# Antibody Fv design against an Acidobacteriota L7Ae-family protein

A phenylalanine on one of the target's helices offers a broad hydrophobic surface, with arginines and a threonine-bearing helix elsewhere in the site. The target is a ribosomal protein L7Ae/L30e/S12e/Gadd45 domain-containing protein from an Acidobacteriota bacterium. Nothing here is measured: all structures and outcomes are computed.

Target sequence: MTKDQAVASPETLFGFAVRARILLVGRDNIARARGRLHFVLVTEDLSANSRDEILEDFRHYPVVACYTSAELEKLLGVRNTKVVGFRKSTLAQSIYLALKEHRIHSPA

Starting Fv: VH: QVQLQQSGSELVRPGASVKLSCKASGYTFTNYFMHWVKQRPGQGLEWIGTIYFSDGGTYYDEKFKNKATLTVDTSSSTAFMQLSSLTSEDSAVYFCTRRPVIPEEGPGLQYWGQGTLVTVSA VL: QAVVTQESALTTSPGETVTLTCRSSTGAIDDENSVNWVQEKPDHFFTGLIGDTNKALPGVPARFSGSLIGHKAALTITGAQTEDESVYFCALANAVVAVFGGGTKLTVL

In silico complex, binder last:
Amino acid sequence: MTKDQAVASPETLFGFAVRARILLVGRDNIARARGRLHFVLVTEDLSANSRDEILEDFRHYPVVACYTSAELEKLLGVRNTKVVGFRKSTLAQSIYLALKEHRIHSPA
Amino acid sequence: QVQLQQSGSELVRPGASVKLSCKASGYTFTNYFMHWVKQRPGQGLEWIGTIYFSDGGTYYDEKFKNKATLTVDTSSSTAFMQLSSLTSEDSAVYFCTRRPVIPEEGPGLQYWGQGTLVTVSA
Amino acid sequence: QAVVTQESALTTSPGETVTLTCRSSTGAIDDENSVNWVQEKPDHFFTGLIGDTNKALPGVPARFSGSLIGHKAALTITGAQTEDESVYFCALANAVVAVFGGGTKLTVL
Repeated sequence: MTKDQAVASPETLFGFAVRARILLVGRDNIARARGRLHFVLVTEDLSANSRDEILEDFRHYPVVACYTSAELEKLLGVRNTKVVGFRKSTLAQSIYLALKEHRIHSPA
Repeated sequence: QVQLQQSGSELVRPGASVKLSCKASGYTFTNYFMHWVKQRPGQGLEWIGTIYFSDGGTYYDEKFKNKATLTVDTSSSTAFMQLSSLTSEDSAVYFCTRRPVIPEEGPGLQYWGQGTLVTVSA
Repeated sequence: QAVVTQESALTTSPGETVTLTCRSSTGAIDDENSVNWVQEKPDHFFTGLIGDTNKALPGVPARFSGSLIGHKAALTITGAQTEDESVYFCALANAVVAVFGGGTKLTVL
């Protein structure tokens, strides 16, 4: 899965994701998405208990673990956020591919 | 019906700049990417860069980041590409093509402009 | 940056099935990639044929199909017609980048 080396960096793609409004911030918004997400991102500084709860709650989505909450604030402009959903879109597909090495869960 | 109408051909001297346009007509959406593509004879298609039509955000191929500048005017549904410091290597046909952000609006590069010929001649 | 490679030329006859391929220098093309196929007719007339690897675009004749074969993307024309004589480009694309191949000139004799 390394053939698309011309893929823009995750950081660049995140800038477009914010502007295109494909982000759902927080567990409640993600729960209401009814399967409309391409994947869920959790931060690396999420507690083990919270991470286990999120993985169970959202086991039907692919999950990526990358960045601290502080890094997400810089990349996405979200404060005190440890979980973000990415709506189905070409942007979400591109980001999910770019973060392939950080995937921690893939449903069926 | 969506159409991408590009500006007319250009004959210019080396060192000059040129600004090409690509106007979308039909039902216009602001939530799409516009790609610009170069075609020289025998060279195939080269991707130059992409602009997010809604807010003008850009991303360029490294080869073109000091050659091309992409902009949009959302009120006229028109994207622009300025090519600077022209040389004979810039003589080509230039195309615009668009890609929706949301897959349900179209999965690929369905619509292409007719192309703009740029000829750089001393 | 990735280089996308296509056959430079292929020849077929009316009624035959022909397959054009698209390969990436950086690795296998698989189902997480998005491949687009476009046709160039004379006078720089481009039209999209296939998006997202295997989804025919509106108005595209049924004889055109996209697929993955091994580690490559493929465009198959089942029952080629004389008007299919064209140049065909593939693109490996994501939301903000599109990497084009060199194009395949298809001759239909």

H: and L: mark the binder's heavy and light chains, each numbered sequentially rather than by an antibody scheme. Unprefixed residues belong to the target. Each trial alters the reference, meaning the best design so far.

At the start, H:F33, H:Y52, H:Y59 and L:V96 surround F16. Salt bridges join H:D55 to R19 and L:E32 to R103, while CDR-H3 and CDR-L3 meet the S89–S94 stretch.

## Trial 1: L:V97T

The predicted effect of L:V97T on binding is negative. The CDR-L3 valine rests against A6, and threonine keeps its shape while swapping a methyl for a hydroxyl. The variant has no reliable modelled placement, so its contacts cannot explain the loss.

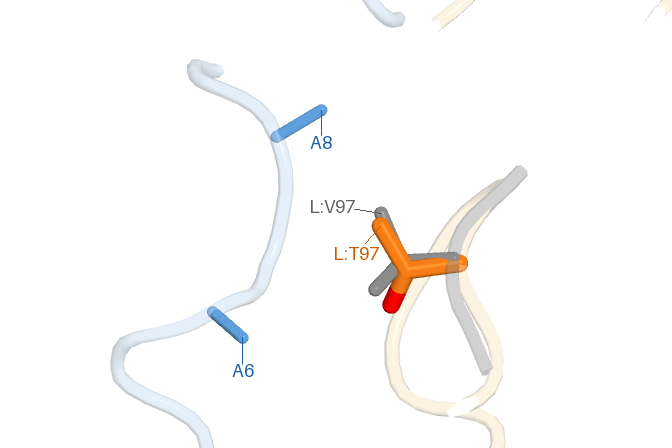
L:V97T overlaid on the earlier pose near A6 and A8, with the old side chain gray, the new one orange and target residues blue. Throughout, dashed lines are the polar contacts of just the one model drawn; a bond that most other predictions lack is treated as absent in the text.

## Trial 2: L:T26Q and L:L92H

The L:T26Q/L:L92H variant is expected to lose affinity. L:T26 lies against Q5, whereas L:L92 makes no lasting target contact. One change lengthens a polar side chain and the other replaces a hydrophobic one. The resulting pose is uncertain, and neither change can be singled out.

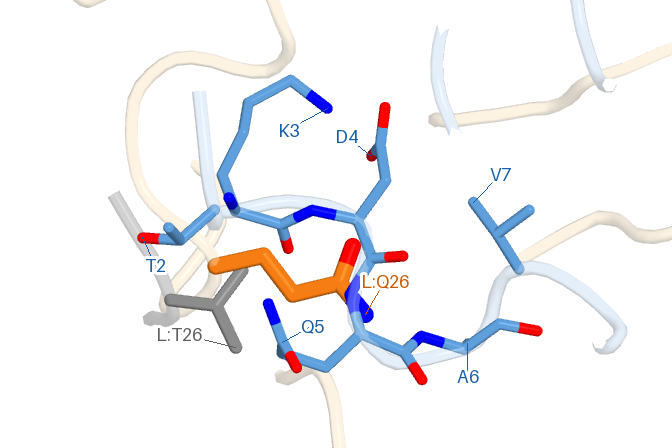
L:T26Q overlaid on the earlier pose beside target residues T2 to V7.

## Trial 3: L:A28V and L:E32T

Predicted binding by the L:A28V/L:E32T variant trails that of the reference. L:A28 has no regular target partner, but L:E32 touches L97 and pairs with R103. Short, neutral threonine cannot form that salt bridge. This is a plausible cost, though the second change and an unresolved pose leave it unproven.

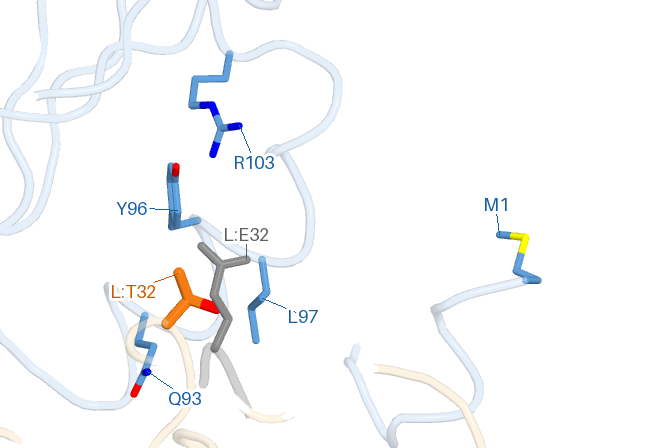
L:E32T with Q93, Y96, L97 and R103.

## Trial 4: L:I29W

L:I29W has a negative effect on computed binding. The isoleucine does not consistently reach the target, and the variant settles into no dependable pose. The bulky indole may disturb CDR-L1, but no contacts confirm this.

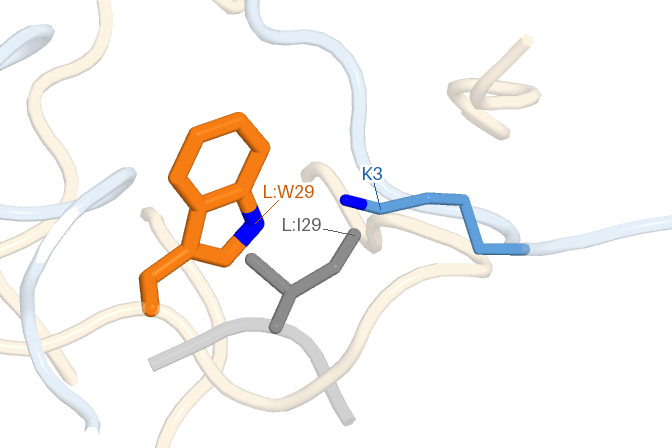
L:I29W near K3.

## Trial 5: H:P103F

The H:P103F variant is predicted to gain a great deal of affinity, and it becomes the reference. Proline at this CDR-H3 position contacts only S89. Phenylalanine spreads across K88, S89, T90 and Q93 and forms a backbone-to-backbone hydrogen bond with K88. Its larger surface probably helps, as may the backbone NH that proline lacks.

The binder also repositions. H:R99 now lies against T90 and hydrogen-bonds to it, and H:N31 bonds to the A20 backbone. In exchange, H:F33 leaves F16, and H:Y59 leaves A8 and T12.

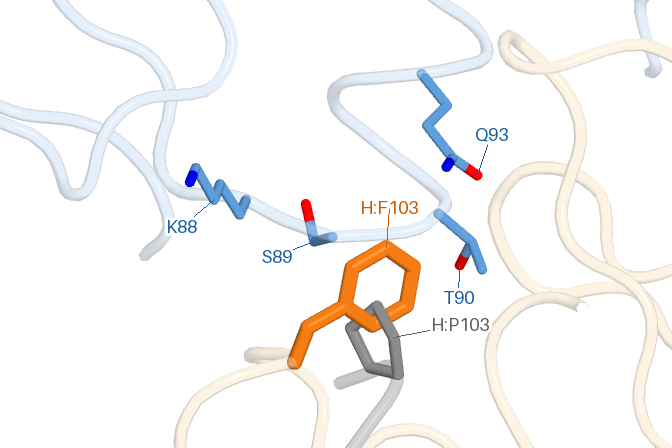
H:P103F with K88, S89, T90 and Q93.

## Trial 6: H:E104L

Modelled binding by the H:E104L variant falls far behind the reference. The glutamate forms a salt bridge with R36, while leucine finds no stable partner. The pose moves, breaking the H:R99–T90 and H:N31–A20 hydrogen bonds and returning H:F33 to F16. The charge pair seems to help hold CDR-H3 in place.

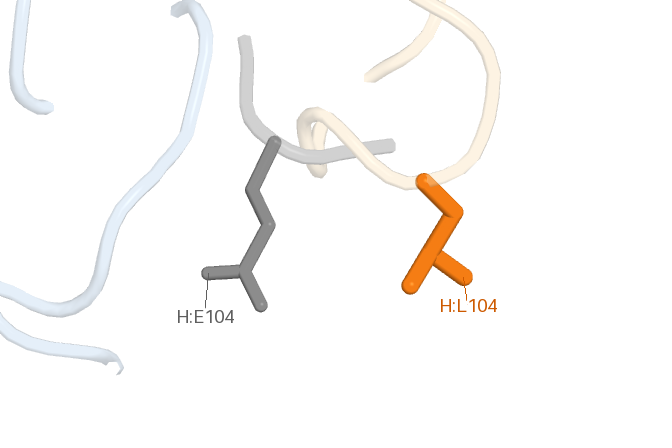
H:E104L with the old binder overlaid on the new pose, and no target residue near enough to draw.

## Trial 7: H:S54D and L:S34G

The predicted effect of H:S54D with L:S34G is strongly negative. In CDR-H2, aspartate turns a glancing contact with R21 into a salt bridge. In CDR-L1, serine grazes T90 and Q93, and glycine only Q93. L:A95 also loses its backbone hydrogen bonds to T90. Glycine may loosen the light-chain loops, but either change could be responsible, and the new salt bridge does not offset the loss.

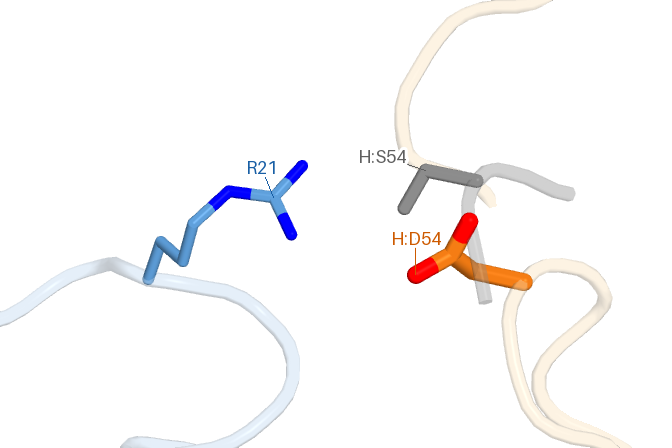
H:S54D beside R21.

## Trial 8: L:D52S

The L:D52S variant is expected to lose much affinity. The CDR-L2 aspartate hydrogen-bonds to Q93, and the shorter serine does not keep hold of the target. The binder shifts, losing H:I102 packing on I22 and the backbone pairing of L:A95 with T90, while H:F33 regains F16. The carboxylate's bond to Q93 probably helps position the wider interface.

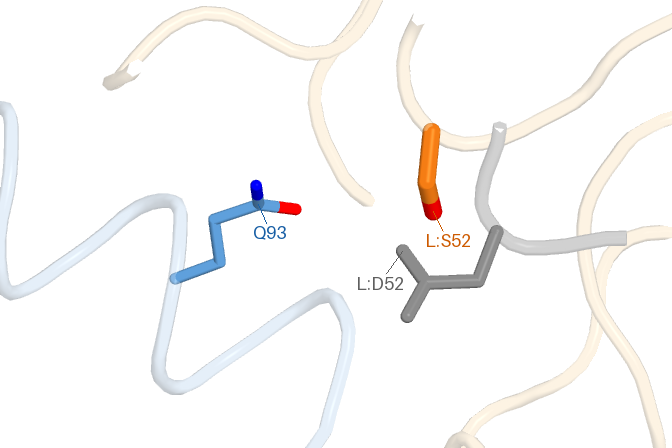
L:D52S beside Q93.

## Trial 9: L:V97T

On the present reference, predicted binding by the L:V97T variant is about unchanged. The valine now rests on V7, a contact threonine does not maintain. The H:N31–A20 and L:D52–Q93 hydrogen bonds also disappear, and the contacts do not explain why this costs so little. Compared with trial 1, the result suggests that tolerance depends on the rest of the interface. The valine stays.

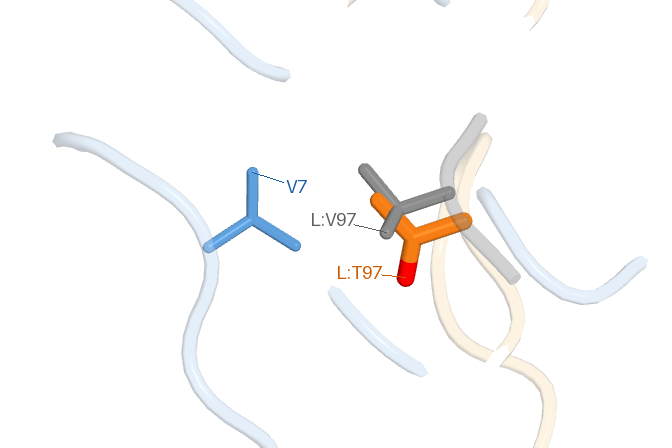
L:V97T beside V7.

## Trial 10: H:S54N

The computed effect of H:S54N is neutral, and the change is not kept. Asparagine, like serine, only brushes R21. This peripheral position appears to accept either small, uncharged polar residue.

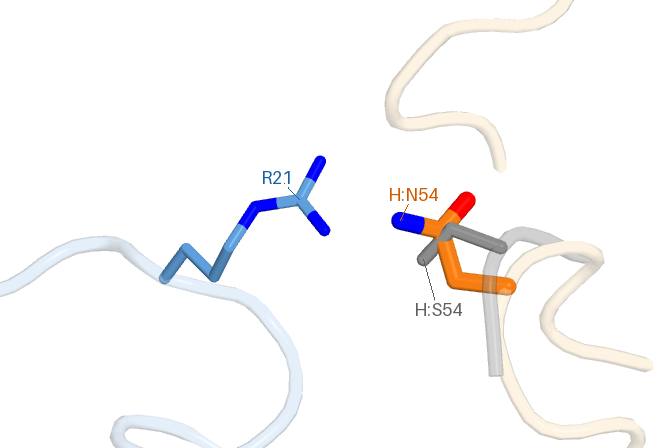
H:S54N beside R21.

## Trial 11: H:N31G and L:N94D

The H:N31G/L:N94D variant is predicted to lose considerable affinity. Glycine removes the CDR-H1 hydrogen bond to the A20 backbone. The CDR-L3 aspartate retains asparagine's contact with V7, adds S94 and bonds to the A8 backbone. However, the pose changes: H:R99 leaves T90, and H:F33 replaces H:Y59 on F16. The local gains may come at the expense of the fit around T90, although the two changes cannot be separated.

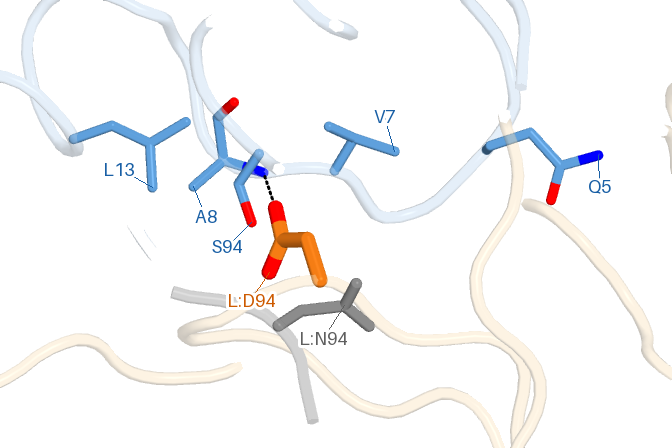
L:N94D with V7, A8, L13 and S94.

## Trial 12: H:F103I

Modelled binding by the H:F103I variant trails that of the reference. Isoleucine preserves the backbone bond with K88 and still covers K88, S89 and Q93, but misses T90. The H:R99–T90 bond, H:I102–I22 packing and H:E104–R36 salt bridge are lost too. A backbone NH thus seems insufficient, and the ring's reach probably helps seat the whole loop.

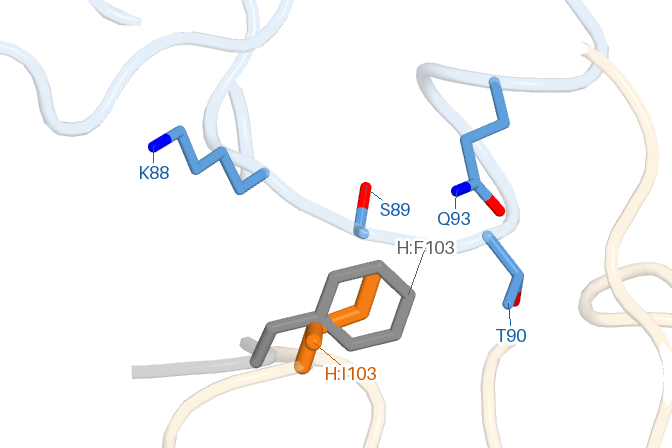
H:F103I with K88, S89, T90 and Q93.

## Trial 13: H:S54Q and H:V101F

Together, H:S54Q and H:V101F have a strongly negative predicted effect. Glutamine gives up the faint R21 contact. Phenylalanine sits on A20 as valine does and adds a backbone bond with T90, but the binder moves, separating H:R99 from T90 and H:N31 from A20. The ring may be too large here, though it is not tested alone.

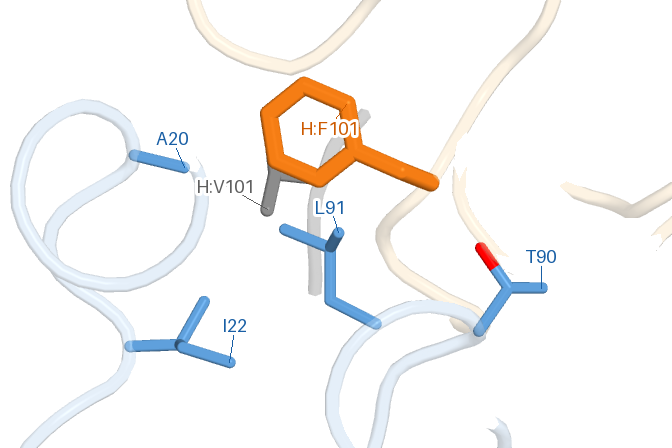
H:V101F with A20, I22, T90 and L91.

## Trial 14: H:Y59F

The H:Y59F variant is expected to match the reference's affinity, and the tyrosine stays. Without its hydroxyl, the CDR-H2 ring loses V7 but remains on F16. Aromatic packing is probably this position's main contribution.

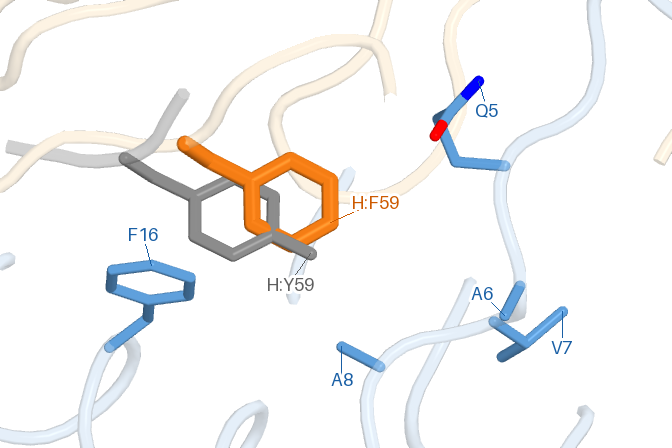
H:Y59F with V7, A8 and F16.

## Trial 15: L:A93L

Predicted binding by the L:A93L variant surpasses that of the reference, so the change is carried forward. Alanine scarcely reaches T90, whereas leucine fits against it, and neighbouring L:N94 gains a hydrogen bond to S94. Filling this space apparently outweighs losing H:R99's packing on T90 and the backbone-to-backbone bond between L:A95 and T90.

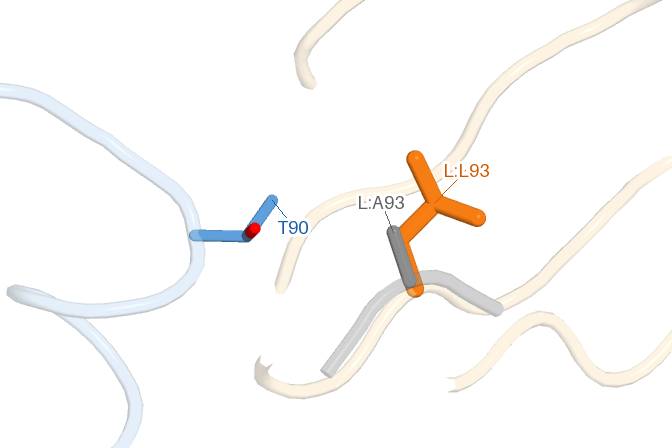
L:A93L beside T90.

## Trial 16: H:I102L and L:S34N

The computed effect of H:I102L with L:S34N is positive, and both enter the reference. Leucine contacts I22 and R87 just as isoleucine does. Asparagine reaches further than serine, lying against Q93 and hydrogen-bonding to it. H:R99 packs against T90 again, while H:N31 releases A20. The amide pairing with Q93 is an appealing explanation, but neither change is isolated.

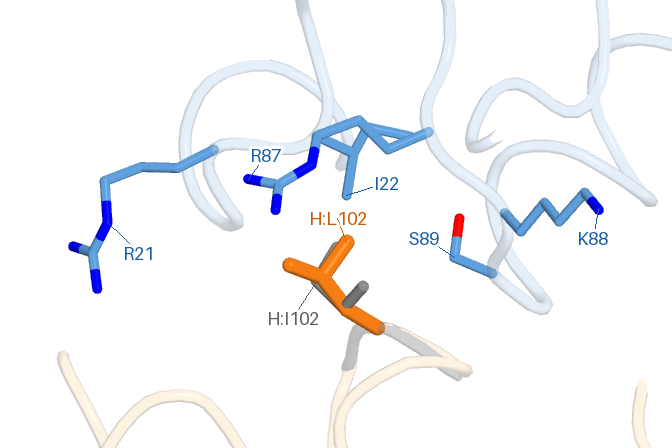
H:I102L with I22, R87 and K88.

## Trial 17: H:L102D

The H:L102D variant is predicted to lose affinity sharply. Leucine lies against I22 and R87, while aspartate merely skims R87 and K88, forming no salt bridge with either. H:E104 loses its own bridge to R87, and renewed F16 contacts by H:F33 and H:Y52 do not compensate. Despite the nearby positive charges, this spot seems to need nonpolar surface.

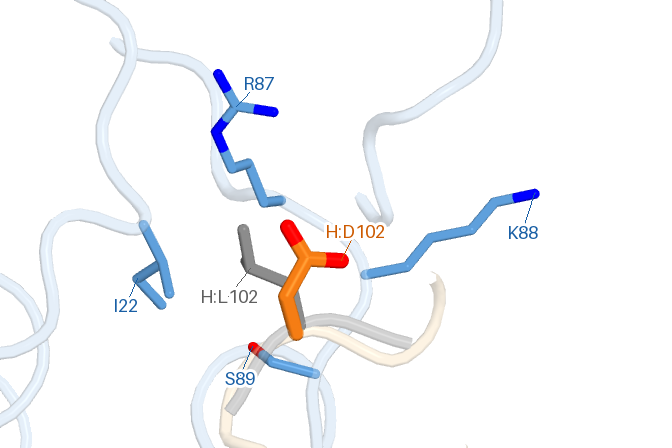
H:L102D with I22, R87 and K88.

## Final design

The best design comes from trial 16 and carries H:P103F, H:I102L, L:A93L and L:S34N. Its modelled interface is confident, and its predicted binding is far better than the starting design's.

Final Fv: VH: QVQLQQSGSELVRPGASVKLSCKASGYTFTNYFMHWVKQRPGQGLEWIGTIYFSDGGTYYDEKFKNKATLTVDTSSSTAFMQLSSLTSEDSAVYFCTRRPVLFEEGPGLQYWGQGTLVTVSA VL: QAVVTQESALTTSPGETVTLTCRSSTGAIDDENNVNWVQEKPDHFFTGLIGDTNKALPGVPARFSGSLIGHKAALTITGAQTEDESVYFCALLNAVVAVFGGGTKLTVL

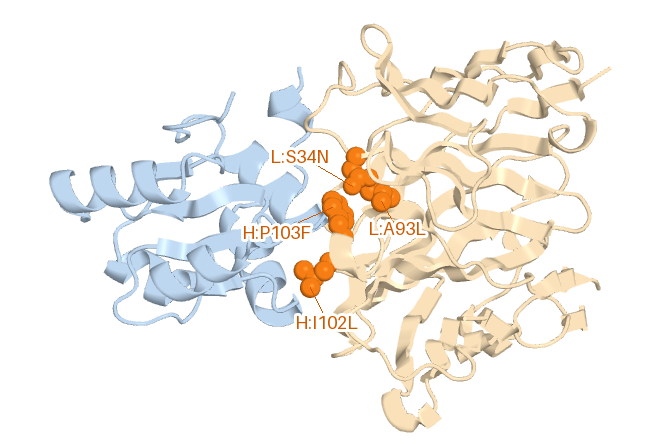
The final complex, with the target pale blue, the binder pale orange and side chains that differ from the start as orange spheres.

## What the target wants

The predictions favor close coverage of K88–S94, especially T90 and Q93. That means an aromatic ring at H:103, leucine at L:93 and an aspartate at L:52 to bond with Q93. H:R99 and L:N34 add hydrogen bonds to T90 and Q93 respectively, though neither is tested alone.

Beside this core, they favor leucine or isoleucine at H:102 against I22, and glutamate at H:104 facing R36 and R87. Either tyrosine or phenylalanine serves at H:59 against F16. The H:D55–R19 and L:E32–R103 salt bridges appear in both starting and final designs, while H:54 tolerates serine or asparagine.

The predictions argue against aspartate at H:102, leucine at H:104, serine at L:52 and a smaller side chain at H:103. Glycine at H:31 or L:34 and extra bulk at H:101 are suspect, but appear only in paired changes. Finally, an added contact is not enough: H:F33 returns to F16 in many variants with weaker predicted binding, usually as bonds around T90 are lost.